# Side-chain changes in a nanobody designed against a mycobacterial FHA domain protein

Target, an FHA domain-containing protein from Mycobacterium (possibly a single domain of it): MTRAPQPVLTVRTGPVQRTFSAGRDVIVGSDMAADLRIAHPLVGRAHLLLRFEQGNWIAIDNNSPNGIFVDGRRVPLVDIHDGLTVNLARPDGPRVAFEVGHHQGIVGLIPETDRIPAAEPPPPSPPGCR

Starting nanobody (VHH): QVQLVETGGGLVQAGGSLRLSCAASGNISSMLLLGWYRQAPGKQRELVAAINIIGSTYYADSVQGRFTISRDNAKNAVYLQMNSLTPEDTAVYFCNARAPRRGPSPEDYNYWGQGTQVTVSS

The target site comprises strand residues between Leu49 and Asp61, strand residues Leu77 and Asp79, and loops bearing Gln54, Asn62, Asn63 and Arg74 to Pro76. Residues are numbered sequentially along each chain, not by an antibody scheme. All structures and outcomes here come from computation, and none from experiment.

In the starting model, binder Leu32 and Leu33 (CDR1) rest on target Ile58, Pro76 and Leu77. CDR2 lies along target Asp61 to Asn63, Arg74 and Pro76, while CDR3 reaches target Glu53, Gln54 and Asp79. Each candidate is made from, and compared with, the best design so far, called the working design.

## 1. p.Arg98Ile

The change p.Arg98Ile is strongly disfavored by the calculation. Binder Arg98, in CDR3, forms a salt bridge with target Asp79, which a short, uncharged isoleucine cannot reproduce. The candidate has no reliably modelled binding mode, suggesting that this charge pair helps position the nanobody. The starting sequence remains the working design.

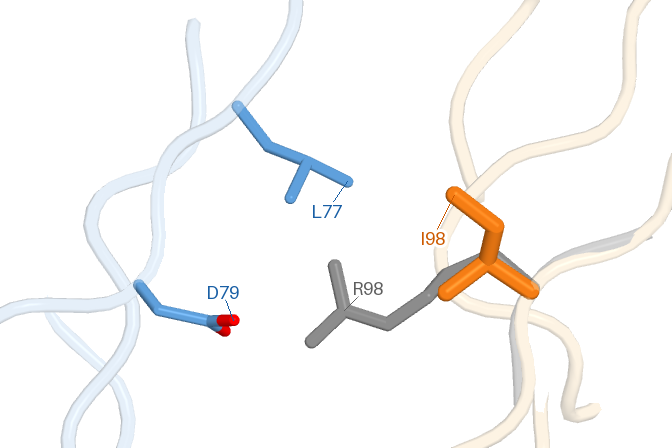
Close-up of p.Arg98Ile laid onto the earlier pose, with the old side chain gray, the new one orange, and target Leu77 and Asp79 blue. Here and below, any dashes link polar atoms that lie close in one sampled model; only those that persist from model to model count as bonds in the text.

## 2. p.Ile54Val/p.Tyr58Phe/p.Arg101Lys

With p.Ile54Val/p.Tyr58Phe/p.Arg101Lys, predicted affinity increases, and the candidate becomes the working design. The nanobody shifts on the target. In CDR2, Val54 keeps the contact that isoleucine made with target Asn62, whereas Phe58 only grazes target Arg74, where tyrosine lay against both Arg74 and Pro76. In CDR3, Lys101 forms a salt bridge with target Asp79, replacing arginine's marginal contact with target Gln54. The added charge pairing is a plausible benefit, but the three changes are not tested separately.

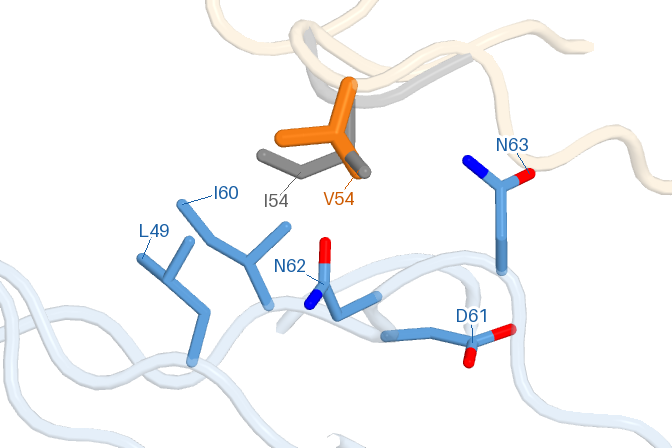
Close-up of p.Ile54Val with the old binder laid onto the new pose, showing target Leu49 and Ile60 to Asn63.

## 3. p.Asn52Thr

The change p.Asn52Thr is predicted to be beneficial and is carried forward. In CDR2, Asn52 hydrogen-bonds to the backbone of target Asp61 and Pro76, whereas Thr52 sits against target Ile60. The pose moves again, bringing framework Leu47 onto target Pro76. Binder Val54 loses its hold on target Asn62, and binder Ser56 loses its packing against target Asp61 and its bond to the Asn63 backbone. Threonine's methyl group probably suits this nonpolar surface, and the new hydrophobic contacts appear to outweigh the lost hydrogen bonds.

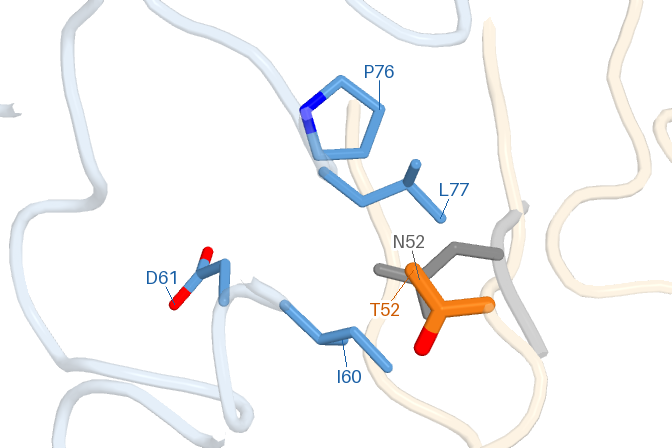
Close-up of p.Asn52Thr with target Ile60, Asp61, Pro76 and Leu77.

## 4. p.Thr52Pro/p.Val54Leu/p.Tyr59Trp

The candidate p.Thr52Pro/p.Val54Leu/p.Tyr59Trp is far inferior by the score and is discarded. In the working design, Thr52 contacts target Ile60, Val54 skims target Leu49, Arg51, Ile60 and Asn62, and Tyr59 just reaches target Arg74. No dependable complex is obtained with the replacements. Proline could distort the CDR2 backbone, and the larger side chains could crowd their neighbors, but the cause is unresolved.

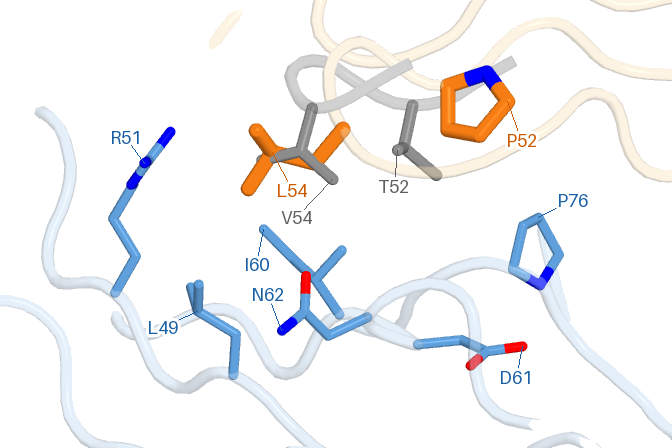
Close-up of p.Thr52Pro and p.Val54Leu with target Leu49, Arg51, Ile60, Asp61, Asn62 and Pro76.

## 5. p.Leu32Tyr/p.Tyr59Ile

The calculation favors p.Leu32Tyr/p.Tyr59Ile, which becomes the working design. In CDR1, Leu32 contacts only target Ile58. Tyr32 lies against target Glu53, Ile58 and Leu77 and hydrogen-bonds to target Asn56 and the Glu53 backbone. A ring tipped with a hydroxyl seems well matched to this hydrophobic patch with a polar rim. Binder Ile59 makes a backbone hydrogen bond to target Arg74, which tyrosine only brushed.

As the pose adjusts, the backbone of binder Ser30 bonds to target Gln54, and binder Ile53 meets target Glu53. Packing is lost between binder Ser56 and target Asn63, and between binder Lys101 and target Asn56. Neither change can be credited alone.

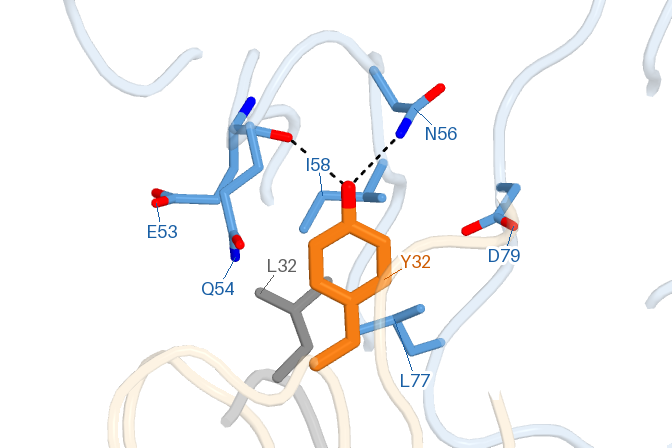
Close-up of p.Leu32Tyr with target Glu53, Gln54, Asn56, Ile58, Leu77 and Asp79.

## 6. p.Ser30Gly

Predicted affinity decreases with p.Ser30Gly, so serine stays. The backbone hydrogen bond from this CDR1 position to target Gln54 disappears, and glycine makes no lasting contact. Binder Tyr32 exchanges its bond to the target Glu53 backbone for one to the side chain and leaves target Leu77. Binder Ile53 parts from target Glu53, although binder Ser56 regains target Asn63. Since glycine has the same backbone bonding groups, its greater flexibility may be what unsettles the loop.

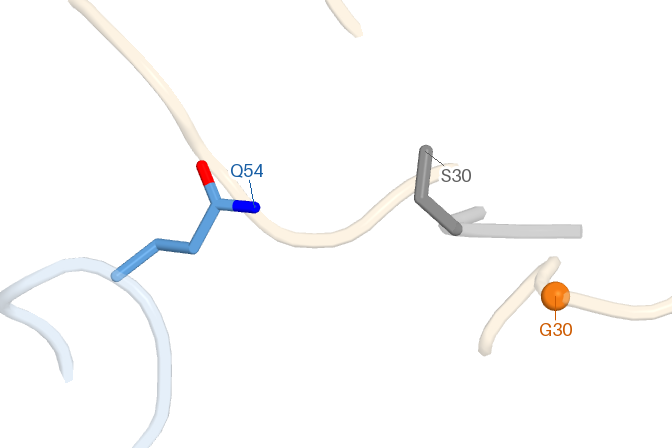
Close-up of p.Ser30Gly with target Gln54.

## 7. p.Pro100Val

The change p.Pro100Val is predicted to be highly deleterious and is not kept. Binder Pro100 rests against target Gln54, and with valine the nanobody cannot be placed with confidence. The two residues are similar in size, so the loss may reflect proline's restraint of the CDR3 backbone more than the contact itself.

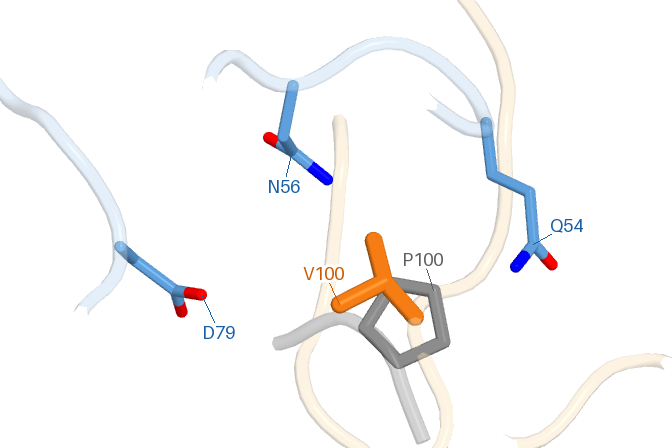
Close-up of p.Pro100Val laid onto the earlier pose, with target Gln54, Asn56 and Asp79.

## 8. p.Ser56Thr/p.Ile59Tyr/p.Pro100Ser

For p.Ser56Thr/p.Ile59Tyr/p.Pro100Ser, predicted affinity falls sharply, and the working design stands. Binder Ser56 bonds to the target Asp61 backbone and touches Asn62, binder Ile59 bonds through its backbone to target Arg74, and Pro100 contacts target Gln54. The candidate yields no trustworthy pose. Removing the proline could be sufficient, as in candidate 7, so little follows about the other two changes.

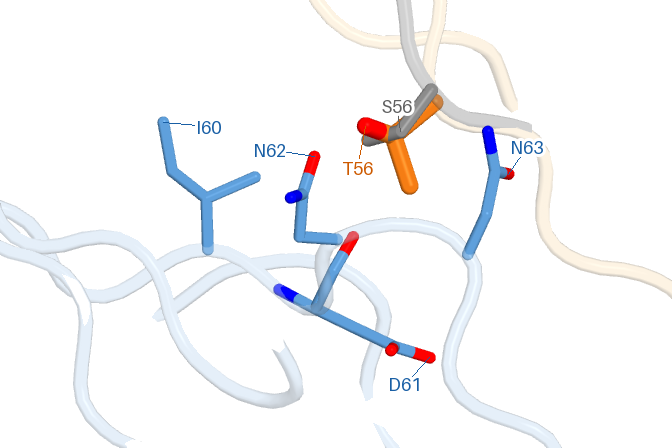
Close-up of p.Ser56Thr laid onto the earlier pose, with target Ile60 to Asn63.

## 9. p.Leu33Tyr/p.Thr57Glu/p.Phe58Leu

The combination p.Leu33Tyr/p.Thr57Glu/p.Phe58Leu is heavily disfavored by the calculation and is dropped. Binder Leu33 covers target Pro76 and Leu77, the Thr57 backbone bonds to target Asn63, and Phe58 now lies along target Arg74, Val75 and Pro76. The candidate's placement is uncertain. Reshaping both side chains that flank target Pro76 may spoil the fit, and the glutamate adds a negative charge near target Asp61, but these effects cannot be separated.

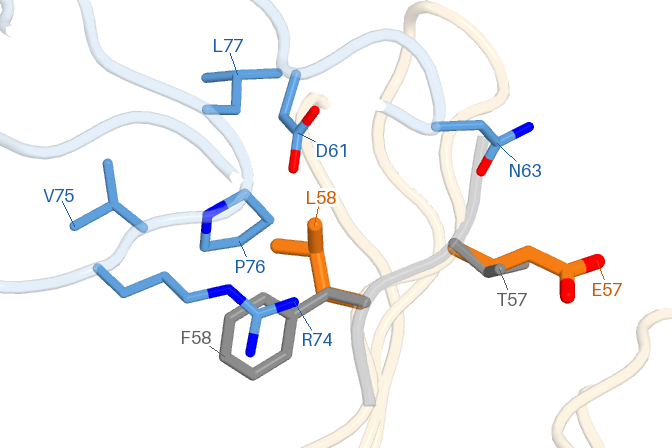
Close-up of p.Thr57Glu and p.Phe58Leu laid onto the earlier pose, with target Asp61, Asn63 and Arg74 to Leu77.

## 10. p.Thr52Tyr/p.Val54Phe/p.Phe58Tyr

The set p.Thr52Tyr/p.Val54Phe/p.Phe58Tyr is predicted to be very harmful and is rejected. Binder Thr52 contacts target Ile60, Val54 now sits on target Leu49 and Ile60, and Phe58 covers target Arg74 to Pro76. No credible complex emerges for the candidate. Tyr58 was accommodated in the starting design, so crowding by two new rings near target Ile60 is the likelier, though unproven, explanation.

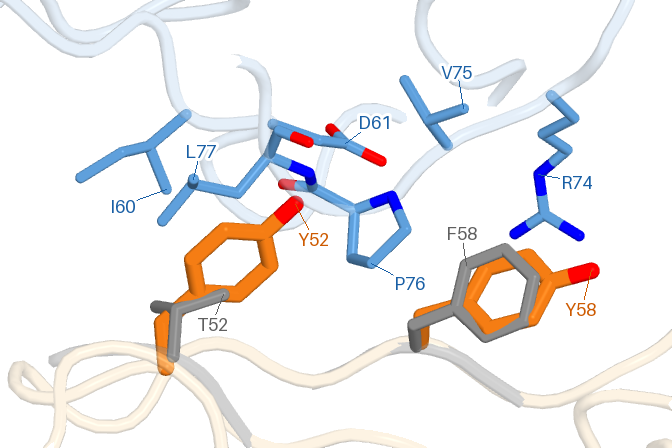
Close-up of p.Thr52Tyr and p.Phe58Tyr laid onto the earlier pose, with target Ile60, Asp61 and Arg74 to Leu77.

## 11. p.Ala50Leu

By the score, p.Ala50Leu is much inferior, and alanine is retained. Binder Ala50, at the start of CDR2, touches target Pro76, which binder Leu33, Leu47 and Phe58 also surround. With leucine, the binding mode is no longer well defined. There is probably room for little more than a methyl group here.

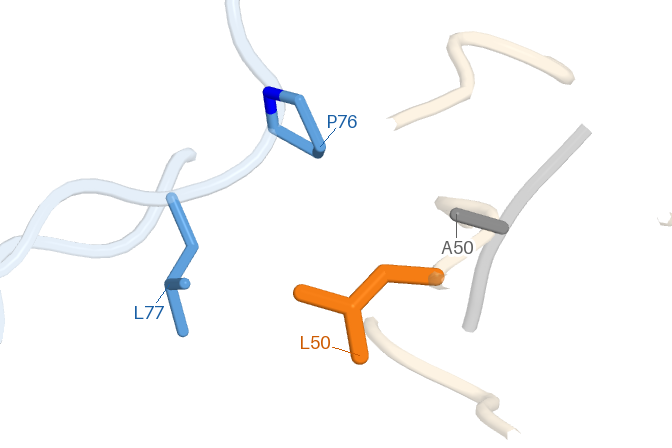
Close-up of p.Ala50Leu with target Pro76 and Leu77.

## 12. p.Phe58Met/p.Arg98Glu/p.Arg102Ser

A large drop in predicted affinity accompanies p.Phe58Met/p.Arg98Glu/p.Arg102Ser, which is set aside. It removes the ring lying on target Arg74 to Pro76, the arginine paired with target Asp79, and the arginine bonded to the target Gln54 backbone. No reliable pose remains. Glu98 would face a like charge on Asp79, a likely liability given candidate 1, although the other changes may contribute.

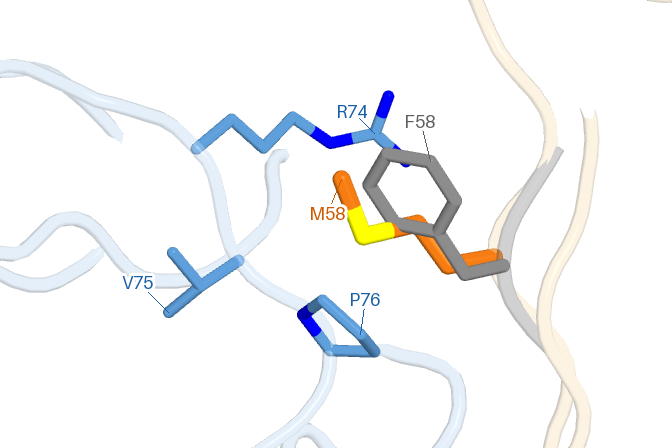
Close-up of p.Phe58Met laid onto the earlier pose, with target Arg74, Val75 and Pro76.

## 13. p.Leu33Ile

The calculation strongly disfavors p.Leu33Ile, and leucine is kept. Binder Leu33 fits against target Pro76 and Leu77, yet its isomer gives no convincing complex. Size and hydrophobicity are essentially unchanged, which points to shape: isoleucine branches closer to the backbone and may not fill the same space.

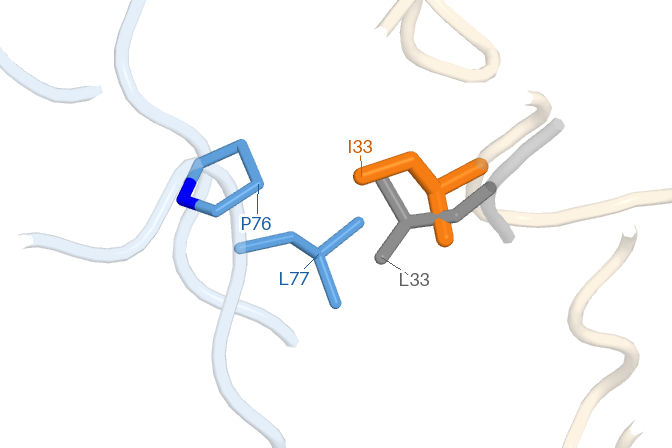
Close-up of p.Leu33Ile with target Pro76 and Leu77.

## 14. p.Ile53Phe

The change p.Ile53Phe is predicted to be markedly deleterious and is not adopted. In CDR2, Ile53 lies against target Glu53, whereas the phenylalanine reaches target Arg51 and Ile60 in a shifted pose. Binder Ser56 gains a bond to the target Asn63 backbone. However, binder Ser30 and Tyr32 lose their bonds to target Gln54 and the Glu53 backbone, respectively, and binder Val54 leaves target Ile60. The ring appears to find its contacts at the expense of the surrounding fit.

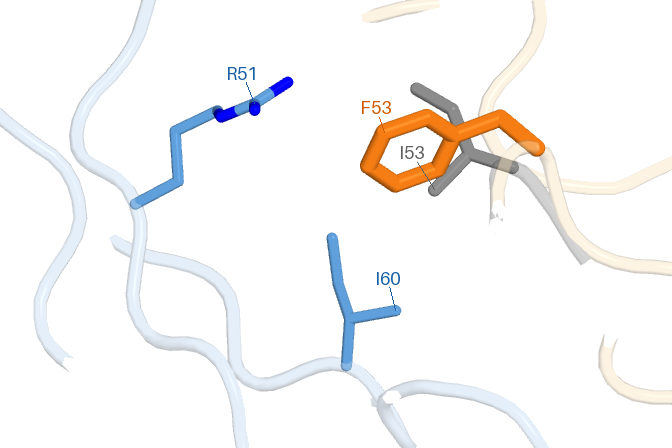
Close-up of p.Ile53Phe with the old binder laid onto the new pose, showing target Arg51 and Ile60.

## 15. p.Ala50Met

With p.Ala50Met, predicted affinity decreases greatly, leaving the working design unchanged. Alanine's contact with target Pro76 gives way to an unresolved pose. Methionine is flexible and unbranched but fares like leucine, supporting the inference that this position is limited by volume.

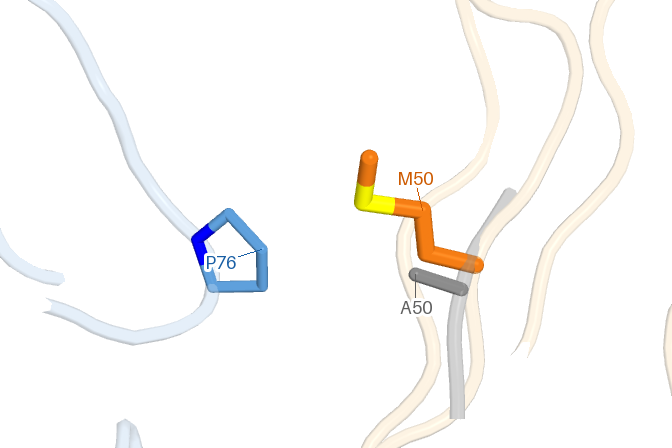
Close-up of p.Ala50Met with target Pro76.

## 16. p.Val54Trp

The candidate p.Val54Trp is far inferior by the score and goes no further. Binder Val54 nestles against target Leu49 and Ile60, while the tryptophan variant has no dependable placement. The indole is probably too bulky. Isoleucine and valine both support a modelled complex here, whereas the candidates containing leucine or phenylalanine, each with other changes, do not.

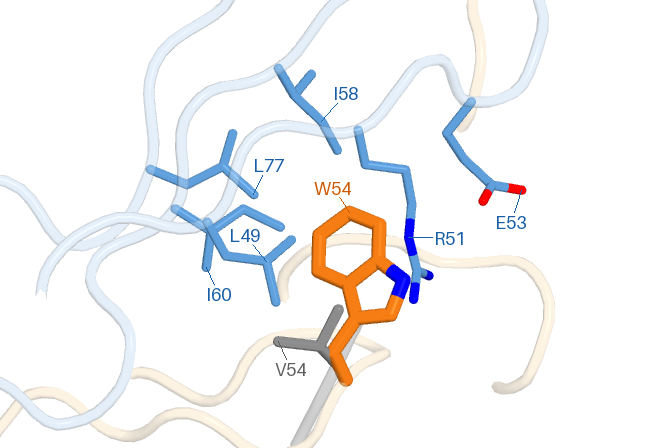
Close-up of p.Val54Trp laid onto the earlier pose, with target Leu49, Arg51, Glu53, Ile58, Ile60 and Leu77.

## 17. p.Leu33Trp

The change p.Leu33Trp is predicted to be severely harmful and is discarded. Leucine's fit on target Pro76 and Leu77 is lost, with no well-supported arrangement replacing it. Together with the isoleucine result, this suggests a closely shaped space that neither extra bulk nor different branching suits.

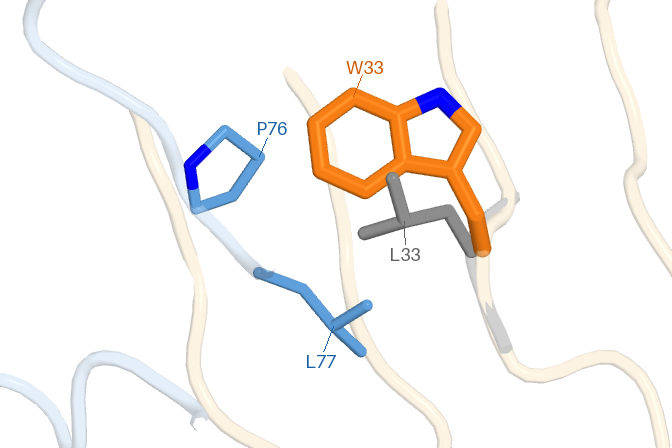
Close-up of p.Leu33Trp laid onto the earlier pose, with target Pro76 and Leu77.

## 18. p.Ser30Asn/p.Phe58Ile

The pair p.Ser30Asn/p.Phe58Ile is strongly disfavored by the calculation and is not retained. The binder Ser30 backbone bonds to target Gln54, and Phe58 spans target Arg74 to Pro76, but the candidate cannot be positioned reliably. Every candidate lacking a ring at binder position 58 fares poorly, hinting that a flat side chain suits this loop. Each also carries other changes, so this remains tentative.

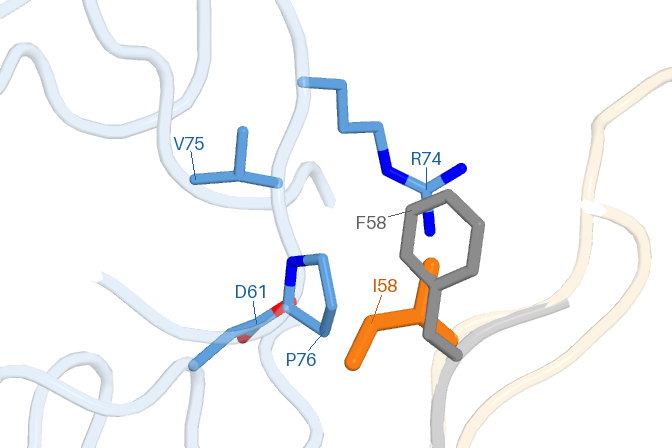
Close-up of p.Phe58Ile laid onto the earlier pose, with target Asp61 and Arg74 to Pro76.

## Final design and target preferences

Candidate 5 is the best design overall, with a confidently modelled interface and much higher predicted affinity than the start. It carries p.Leu32Tyr/p.Asn52Thr/p.Ile54Val/p.Tyr58Phe/p.Tyr59Ile/p.Arg101Lys.

Final sequence: QVQLVETGGGLVQAGGSLRLSCAASGNISSMYLLGWYRQAPGKQRELVAAITIVGSTFIADSVQGRFTISRDNAKNAVYLQMNSLTPEDTAVYFCNARAPKRGPSPEDYNYWGQGTQVTVSS

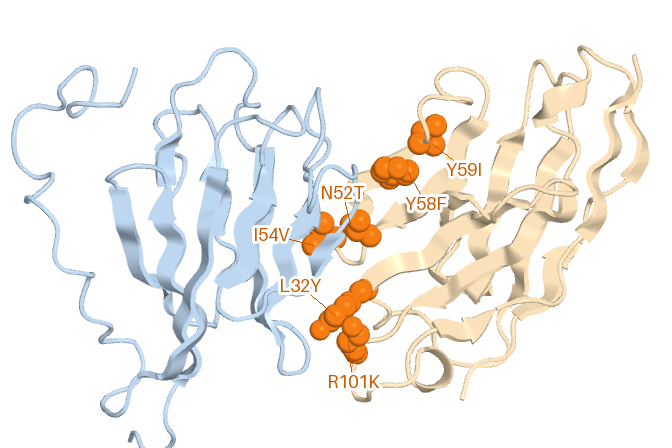
The whole final complex, with the target pale blue, the binder pale orange, and side chains that differ from the start as orange spheres.

The predictions favor a closely fitted nonpolar center. Around target Pro76 and Leu77, this means binder Leu33, a small Ala50, framework Leu47 and probably an aromatic residue at 58. Target Leu49 and Ile60 are best met by the compact, branched Thr52 and Val54. Binder Tyr32 covers target Ile58 and Leu77 while bonding to Glu53 and Asn56, with binder Ile53 alongside.

At the edges, the predictions favor Arg98 opposite target Asp79, proline at 100, and serine over glycine at 30. In the final model, framework Asp61 pairs with target Arg74, and hydrogen bonds involving backbone atoms link binder Ser56, Thr57, Ile59 and Arg102 to target Asp61, Asn63, Arg74 and Gln54, respectively. The Lys101 salt bridge of candidate 2 does not persist.

The changes to avoid, by these predictions, are added bulk at binder position 50, large rings at 33, 53 or 54, altered branching at 33, loss of the positive charge at 98, and loosening of the loops at 30 or 100.